Designing a minibinder against a PPOX class F420-dependent oxidoreductase

Target, from a Chloroflexota bacterium: MRPACREELSMLIDDKTRAFLEEPRCCVMATINRDGTPQQTVMWYALDPIEEVIHLNFTRGCLKERNLRRDSRMSITVEDGFRYVTLAGRAEIVEDRVQQERDVNELIAPRYIGQRLGSRRWEVIQGSDRLGVRLRVEKVHARV

Starting binder, 75 residues: SRLGSLIRYSEAEIDRAFSLIPVVSRRLAAGEDPEEIVRRHLRSPRHRRLFSQVMIFNADDSEASLRIQALLARS

Structure prediction before any mutation:
């Protein structure tokens, strides 16, 4: 095993980077278009409290979904002036509504609206038309 | 400004912002001018900032929605 094999204790996201990511900012999400060019969109996100995973949720049928189903590589960047973090890795699609509602209500929505999204708002935005993503982080570039 | 200020909106304000999403979507699908939609429904800078944030969660990638976001960013 090489020095990079601190895998059982290896954390790519250190405490300073985690603290930065836990501040309620939006990220810029990048996916790969069919022609290899990037698509970038502003997103709500949340860093998982335990795993090195970024949770996102968006509307089905969009270009992000088509890109990720073709090529699961993605990244996010979070910026605050001279401080920034870029996280890259592979997306895992979350189709199950129960898992999506749990991720949004417990992790994402509280960061931005201070509360769970809730069943009423899920109905308003037609929650059955949503798709979740879990970005499994493989690379980190941080200046925090 | 940072998203921390979003948490200071009341539950009623947040509910209203989310409820506006399908209204805006229907008007855009009907071909209404995005500038007129913003002018008619989102006159307050406070409401524009809040709606811009909840539209980020909507995240549908449509050109019409991106035009709305660009208009809201100027507030």
């Amino acid at each position: 095993m090489r020095p990079a094999c601190r895998e059982e204790l290896s954390m790519l996201i250190d405490d300073k980077t985690r603290a930065f990511l836990e501040e309620p900012r939006c990220c810029v999400m990048a996916t790969i278009n069919r022609d290899g060019t990037p698509q970038q969109t502003v997103m709500w996100y949340a860093l998982d409290p335990i795993e090195e995973v970024i949770h996102l949720n968006f509307t089905r049928g969009c270009l992000k979904e088509r890109n990720l189903r073709r090529d699961s590589r993605m990244s996010i960047t979070v910026e605050d002036g001279f401080r920034y973090v870029t996280l890259a890795g592979r997306a895992e699609i979350v189709e199950d509504r129960v898992q999506q509602e749990r991720d949004v209500n417990e992790l994402i929505a509280p960061r931005y609206i201070g509360q769970r999204l809730g069943s009423r708002r899920w109905e308003v935005i037609q929650g059955s038309d949503r798709l979740g993503v879990r970005l499994r982080v493989e690379k980190v570039h941080a200046r925090v | 400004s940072r998203l921390g200020s979003l948490i200071r909106y009341s539950e009623a304000e947040i509910d209203r912002a989310f409820s506006l999403i399908p209204v805006v979507s229907r008007r855009l699908a009907a071909g209404e001018d995005p500038e007129e939609i913003v002018r008619r429904h989102l006159r307050s800078p406070r409401h524009r900032r809040l709606f811009s944030q909840v539209m980020i969660f909507n995240a549908d990638d449509s050109e019409a929605s991106l035009r709305i976001q660009a208009l809201l960013a100027r507030s």

The site on the target combines a largely nonpolar strand (V42, M43, W44) with a helical region where Y112, I113, V124 and I125 lie among the basic R120 and R121. Target T59, K64, R130 and a loop from P24 to C26 also contribute. The binder meets these surfaces with its N-terminal loop, helix 1, helix 3 and the loop after helix 3.

All structures and effects here come from a structure prediction model, and real binding may differ. Edits always name binder residues, and each variant is compared with the parent sequence, the best design up to that point.

1. S19->A leaves predicted affinity about the same. Serine and alanine alike only graze target V124 from helix 1, so the hydroxyl appears to contribute little. The edit is not kept.

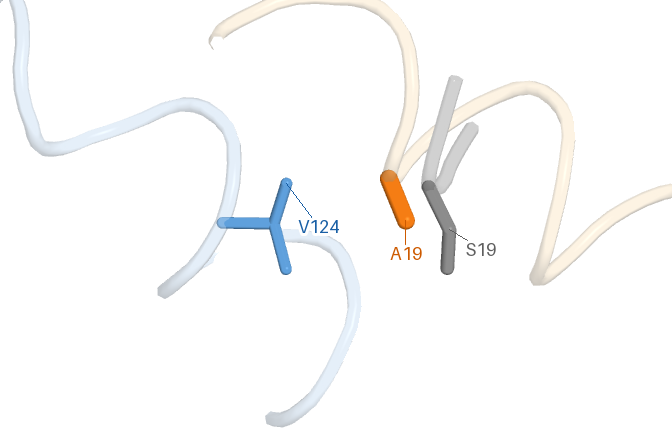
S19->A beside target V124, with the old side chain gray, the new one orange and target residues blue. Throughout, dashed lines are the polar contacts of just the one model drawn; the description keeps to bonds found in a majority of the models.

2. I7->R makes no appreciable difference to predicted affinity and is not kept. Either loop residue rests against target G114. Binder L6 gains contacts with target W44, Y112 and I113, possibly offset by losses at binder I14 and Q53.

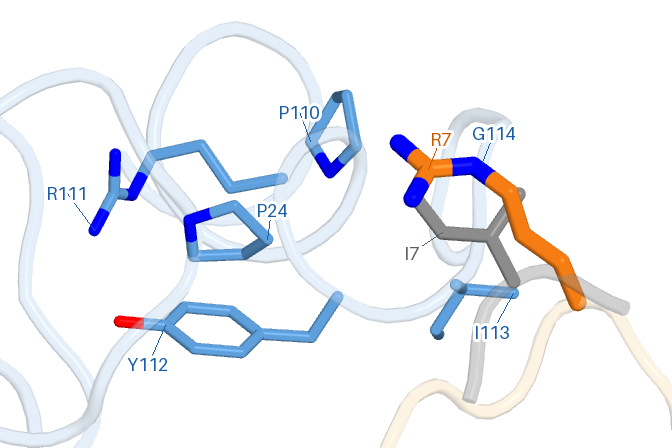
I7->R with target Y112, I113 and G114.

3. With F57->Y, predicted affinity falls sharply. The helix 3 ring still meets target W44, V104 and L117 but loses I125, and binder P22 leaves target V124. This mostly nonpolar pocket probably accommodates the added hydroxyl poorly.

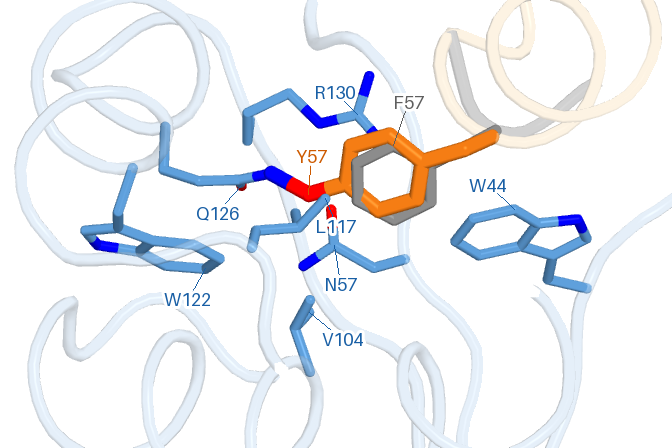
F57->Y among target W44, V104, L117 and R130.

4. Q53->I holds predicted affinity level. Isoleucine keeps the hydrogen bond from the helix 3 backbone to target W44 and adds packing there, while binder N58 loses backbone bonds to target T59 and R130. The changes may cancel, and the parent sequence stands.

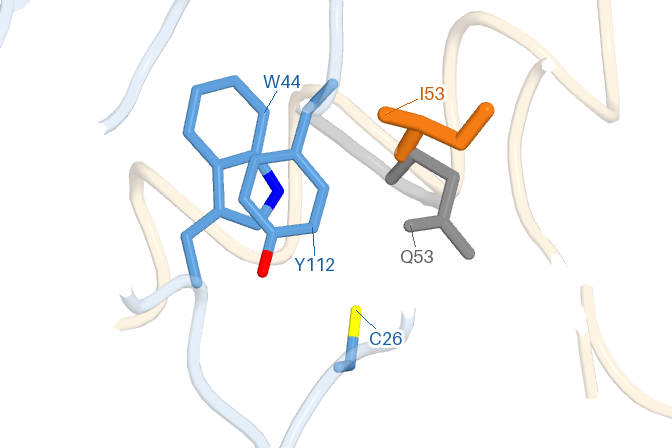
Q53->I near target C26, W44 and Y112.

5. For L6->A + V54->L + F57->Q, the modelled interface deteriorates severely. The binder can no longer be placed reliably. Its L6 and V54 make only marginal contact in the parent sequence, so replacing the well-packed F57 ring with a polar amide is the likeliest cause, though it is not isolated.

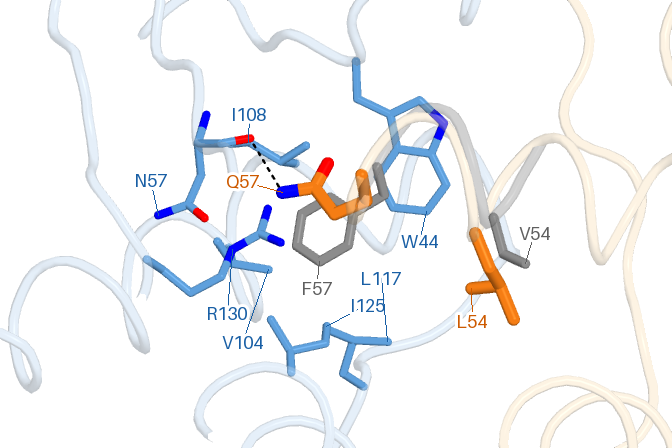
F57->Q and V54->L with target W44, V104, L117 and I125.

6. F18->L + Q53->M + F57->Y decreases predicted affinity greatly. The smaller leucine loses target L117, while methionine keeps the backbone bond to target W44. Tyrosine now hydrogen-bonds to target N57, but the combination fares poorly, as F57->Y does alone.

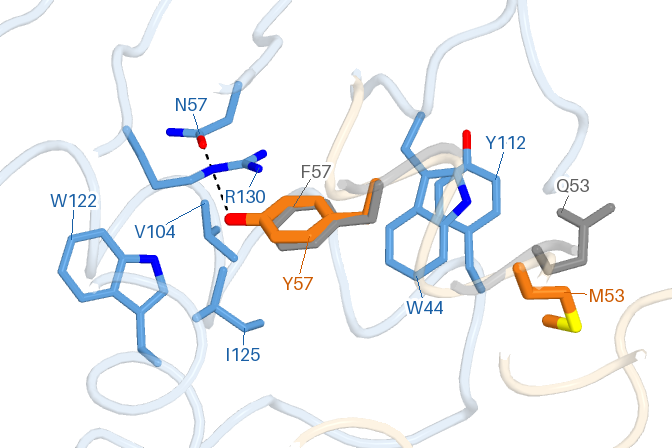
F57->Y and Q53->M with target W44, N57 and I125.

7. After L3->K + I56->H + A59->S, predicted affinity is essentially unchanged. Lysine gives up leucine's packing around target P24, histidine retains target C26, V42 and M43, and serine loses target M43 and F58 while bonding to K64. New backbone bonds from binder G4 and L6 may compensate. None of the edits is kept.

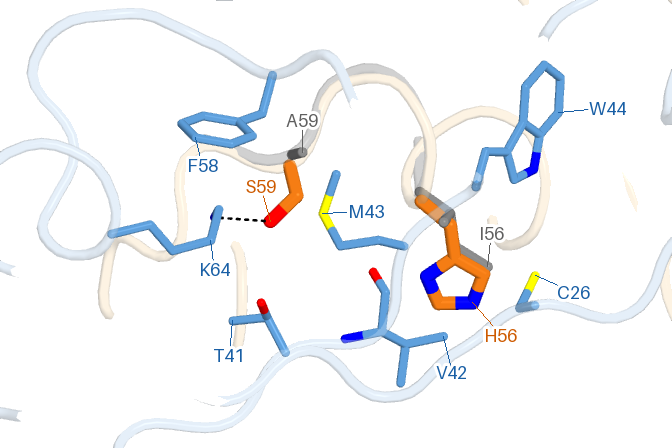
I56->H and A59->S with target C26, M43, F58 and K64.

8. With G4->V + E11->Q + S19->A, predicted affinity rises. Where glycine only brushes target P24, valine forms a backbone-to-backbone hydrogen bond with it and lies against target Y112. Glutamine exchanges a salt bridge to target R120 for hydrogen bonds to Q115 and R121, and binder S1 engages target R25 and E79. A less flexible N-terminal loop may help, but the contributions cannot be separated, beyond S19->A being neutral alone. This variant becomes the parent sequence.

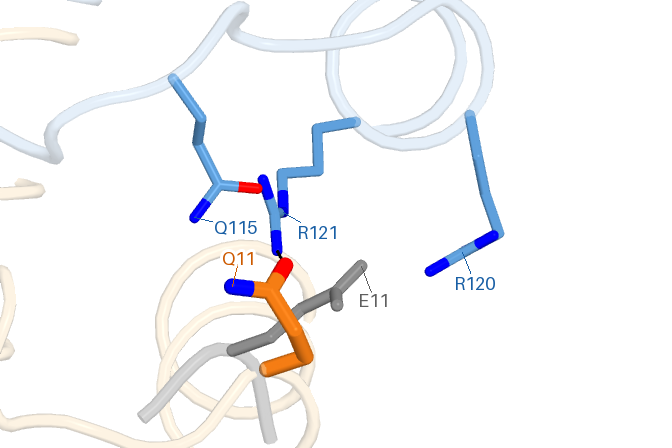
E11->Q with target Q115, R120 and R121.

9. D61->K makes predicted affinity fall steeply. In the loop after helix 3, aspartate forms a salt bridge with target K64 and hydrogen-bonds to target Q39 and the backbone of L63 and K64. Lysine loses this network and merely skims target T41 and V42, consistent with a spot suited to a short, negatively charged acceptor.

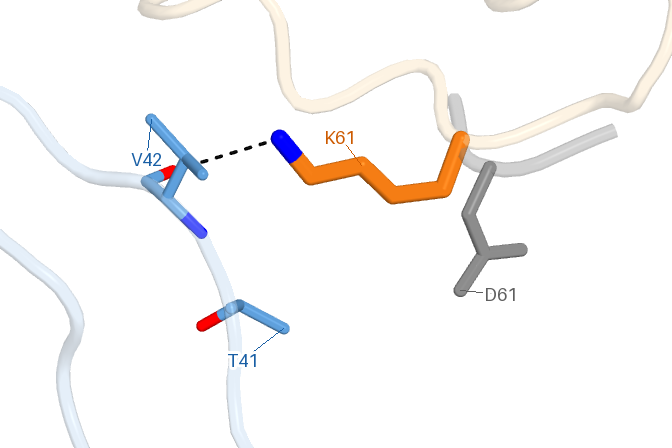
D61->K near target T41 and V42, with the old binder laid onto the new pose.

10. S1->A + L3->R + D15->E brings a large decrease in predicted affinity. Alanine lacks the hydroxyl that bonds to the backbone of target E79, and arginine loses target E23 and P24. Glutamate keeps a salt bridge to target R120 but not to R121. Binder L6 also disengages, so the cost may be shared.

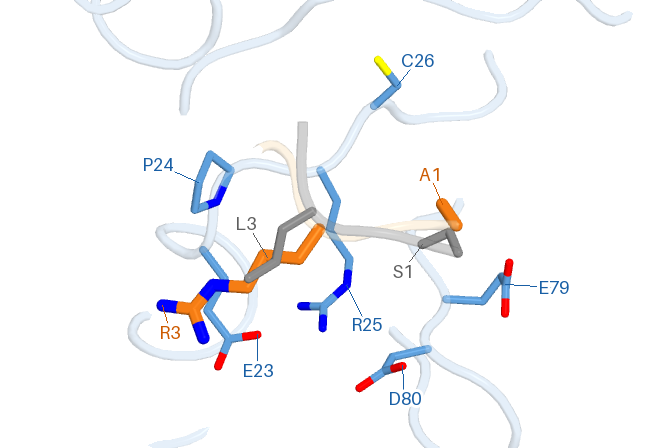
S1->A and L3->R with target E23, P24, R25 and E79.

11. The edit F18->K causes the modelled interface to deteriorate drastically, leaving no dependable pose. Phenylalanine on helix 1 lies against target L117, R121 and I125. Lysine probably both removes nonpolar packing and brings a positive charge close to that arginine.

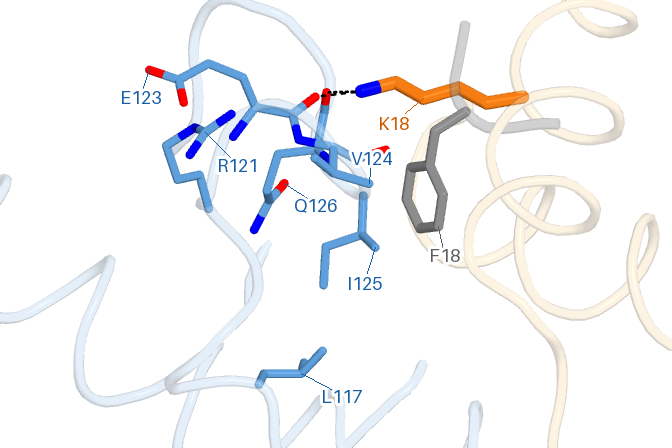
F18->K with target L117, R121 and I125.

12. For V4->Y + Q11->N + I56->Y, predicted affinity decreases. Binder Y4 adds packing on target R25 and C26, but the shorter N11 no longer reaches target R121, and binder Y56 trades packing on target W44 for a backbone bond. Histidine makes the same trade in the neutral variant 7, so that alone may not explain the decline.

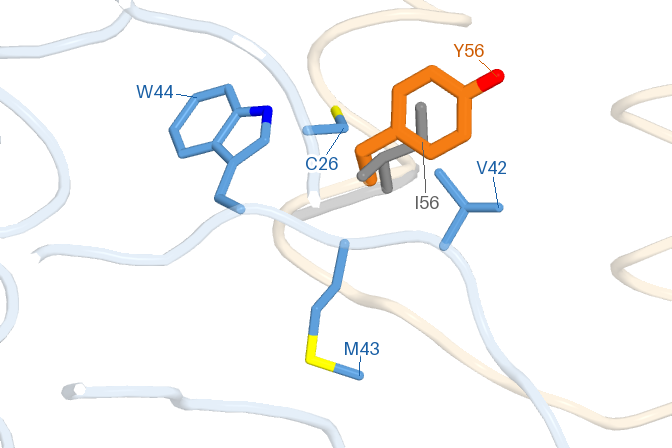
I56->Y with target C26, V42, M43 and W44.

13. D60->A has little effect on predicted affinity and is not kept. Both residues sit at the fringe of the interface near target T59. Unlike neighboring binder D61, this aspartate has no salt bridge to lose.

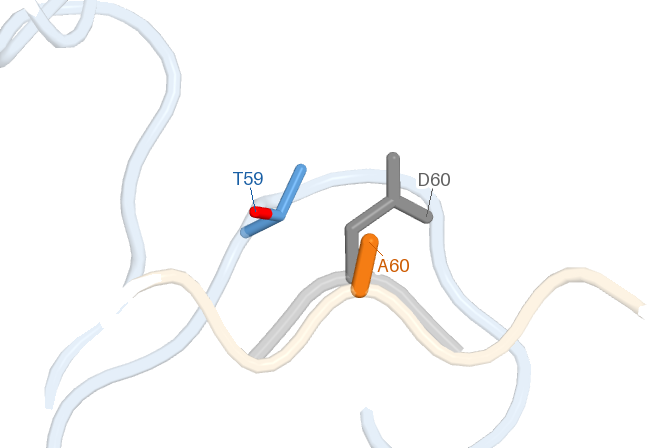
D60->A beside target T59.

14. With S5->V + L6->A + I7->Y, predicted affinity falls. Valine gains packing on target Y112, but alanine gives up leucine's packing on target W44 and Y112, and the new tyrosine finds no lasting partner. Binder S1 also loses contacts with target E79, suggesting a looser N-terminal loop overall.

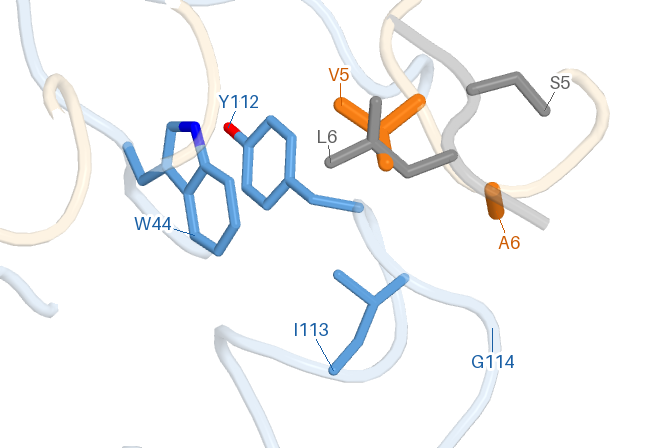
L6->A and S5->V with target W44, Y112 and I113.

15. Under I14->E + F18->M + I56->K, the modelled interface deteriorates greatly, and the binder's placement becomes uncertain. The original side chains cover target L117, R121 and I125 from helix 1, and target C26 and V42 to W44 from helix 3. Adding charge to both patches plausibly disrupts them, though no single edit can be blamed.

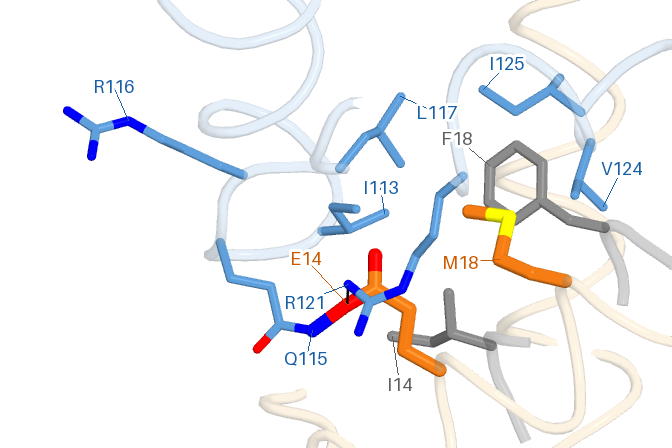
F18->M and I14->E with target I113, L117, R121 and I125.

16. N58->Q increases predicted affinity and is carried forward. At the end of helix 3, glutamine keeps backbone hydrogen bonds to target T59 and R130 but loses asparagine's side-chain bond to R130 and its backbone pairing with T59. Binder Q11 gains a backbone bond to target R121. These contacts do not clearly explain the gain.

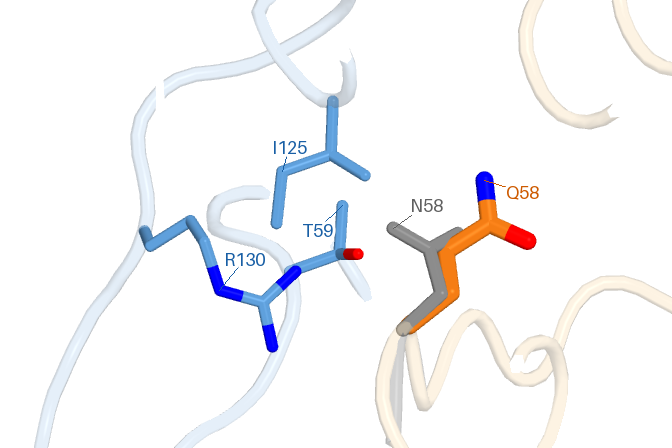
N58->Q with target T59, I125 and R130.

17. On making R2->L + L6->I + A59->T, predicted affinity falls markedly. Binder position 2 stays peripheral, while isoleucine loses target W44 and the backbone bond to Y112. Threonine loses alanine's fit against target M43 and F58 and its bond to K64. Branching close to the backbone may be awkward at either position.

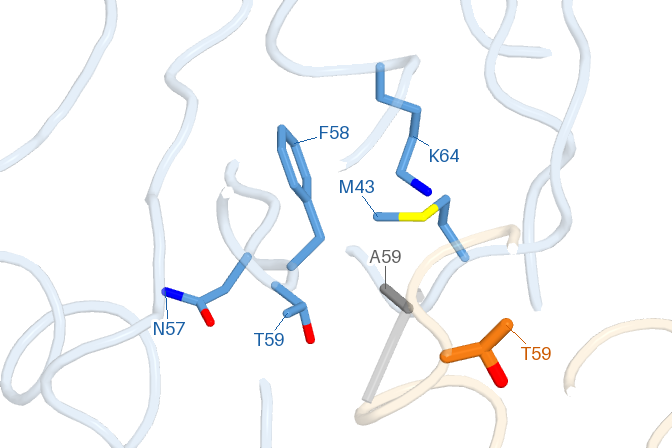
A59->T with target M43, F58 and K64.

18. F57->L + Q58->E + A59->G decreases predicted affinity sharply. Leucine retains target W44 but not V104, L117 or I125, and glycine loses target M43 and F58. Glutamate forms a salt bridge with target R130, which apparently cannot make up for the lost packing.

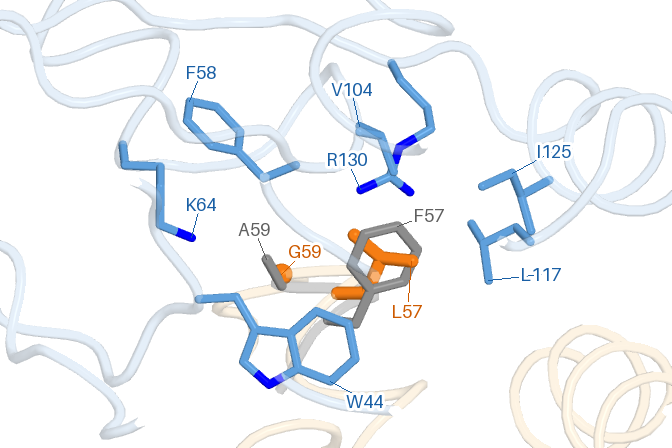
F57->L and A59->G with target W44, F58, V104 and I125.

The best design is variant 16, which carries G4->V + E11->Q + S19->A + N58->Q. Its interface is modelled with confidence, and its predicted affinity is far above that of the start.

Final sequence: SRLVSLIRYSQAEIDRAFALIPVVSRRLAAGEDPEEIVRRHLRSPRHRRLFSQVMIFQADDSEASLRIQALLARS

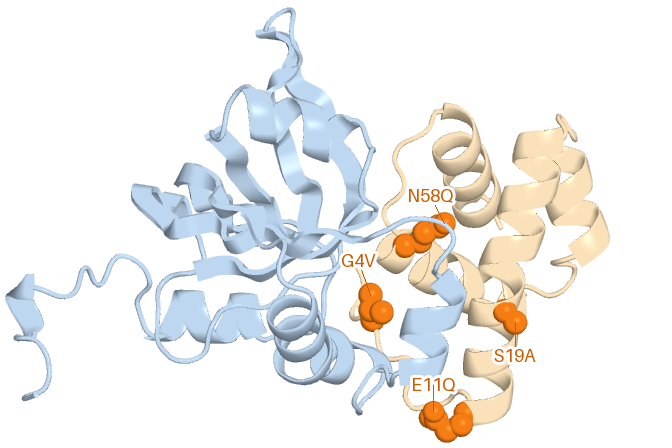
The final complex, with the target pale blue, the binder pale orange and side chains that differ from the start as orange spheres.

The predictions favor a binder with three anchors: phenylalanine at 57 among target W44, V104, L117 and I125, phenylalanine at 18 against target L117, R121 and I125, and aspartate at 61 facing target Q39 and K64. They also prefer glutamine to asparagine at binder position 58.

Combined edits give less certain support to binder V4 and L6 against target Y112, binder Q11 and D15 as polar partners for target R121, and a small residue at binder position 59. Binder positions 7, 19, 53 and 60 tolerate the single edits tried. The changes to avoid are polar or smaller replacements for either phenylalanine, a positive charge at 18 or 61, and combinations that loosen the N-terminal loop or put charge into both nonpolar patches.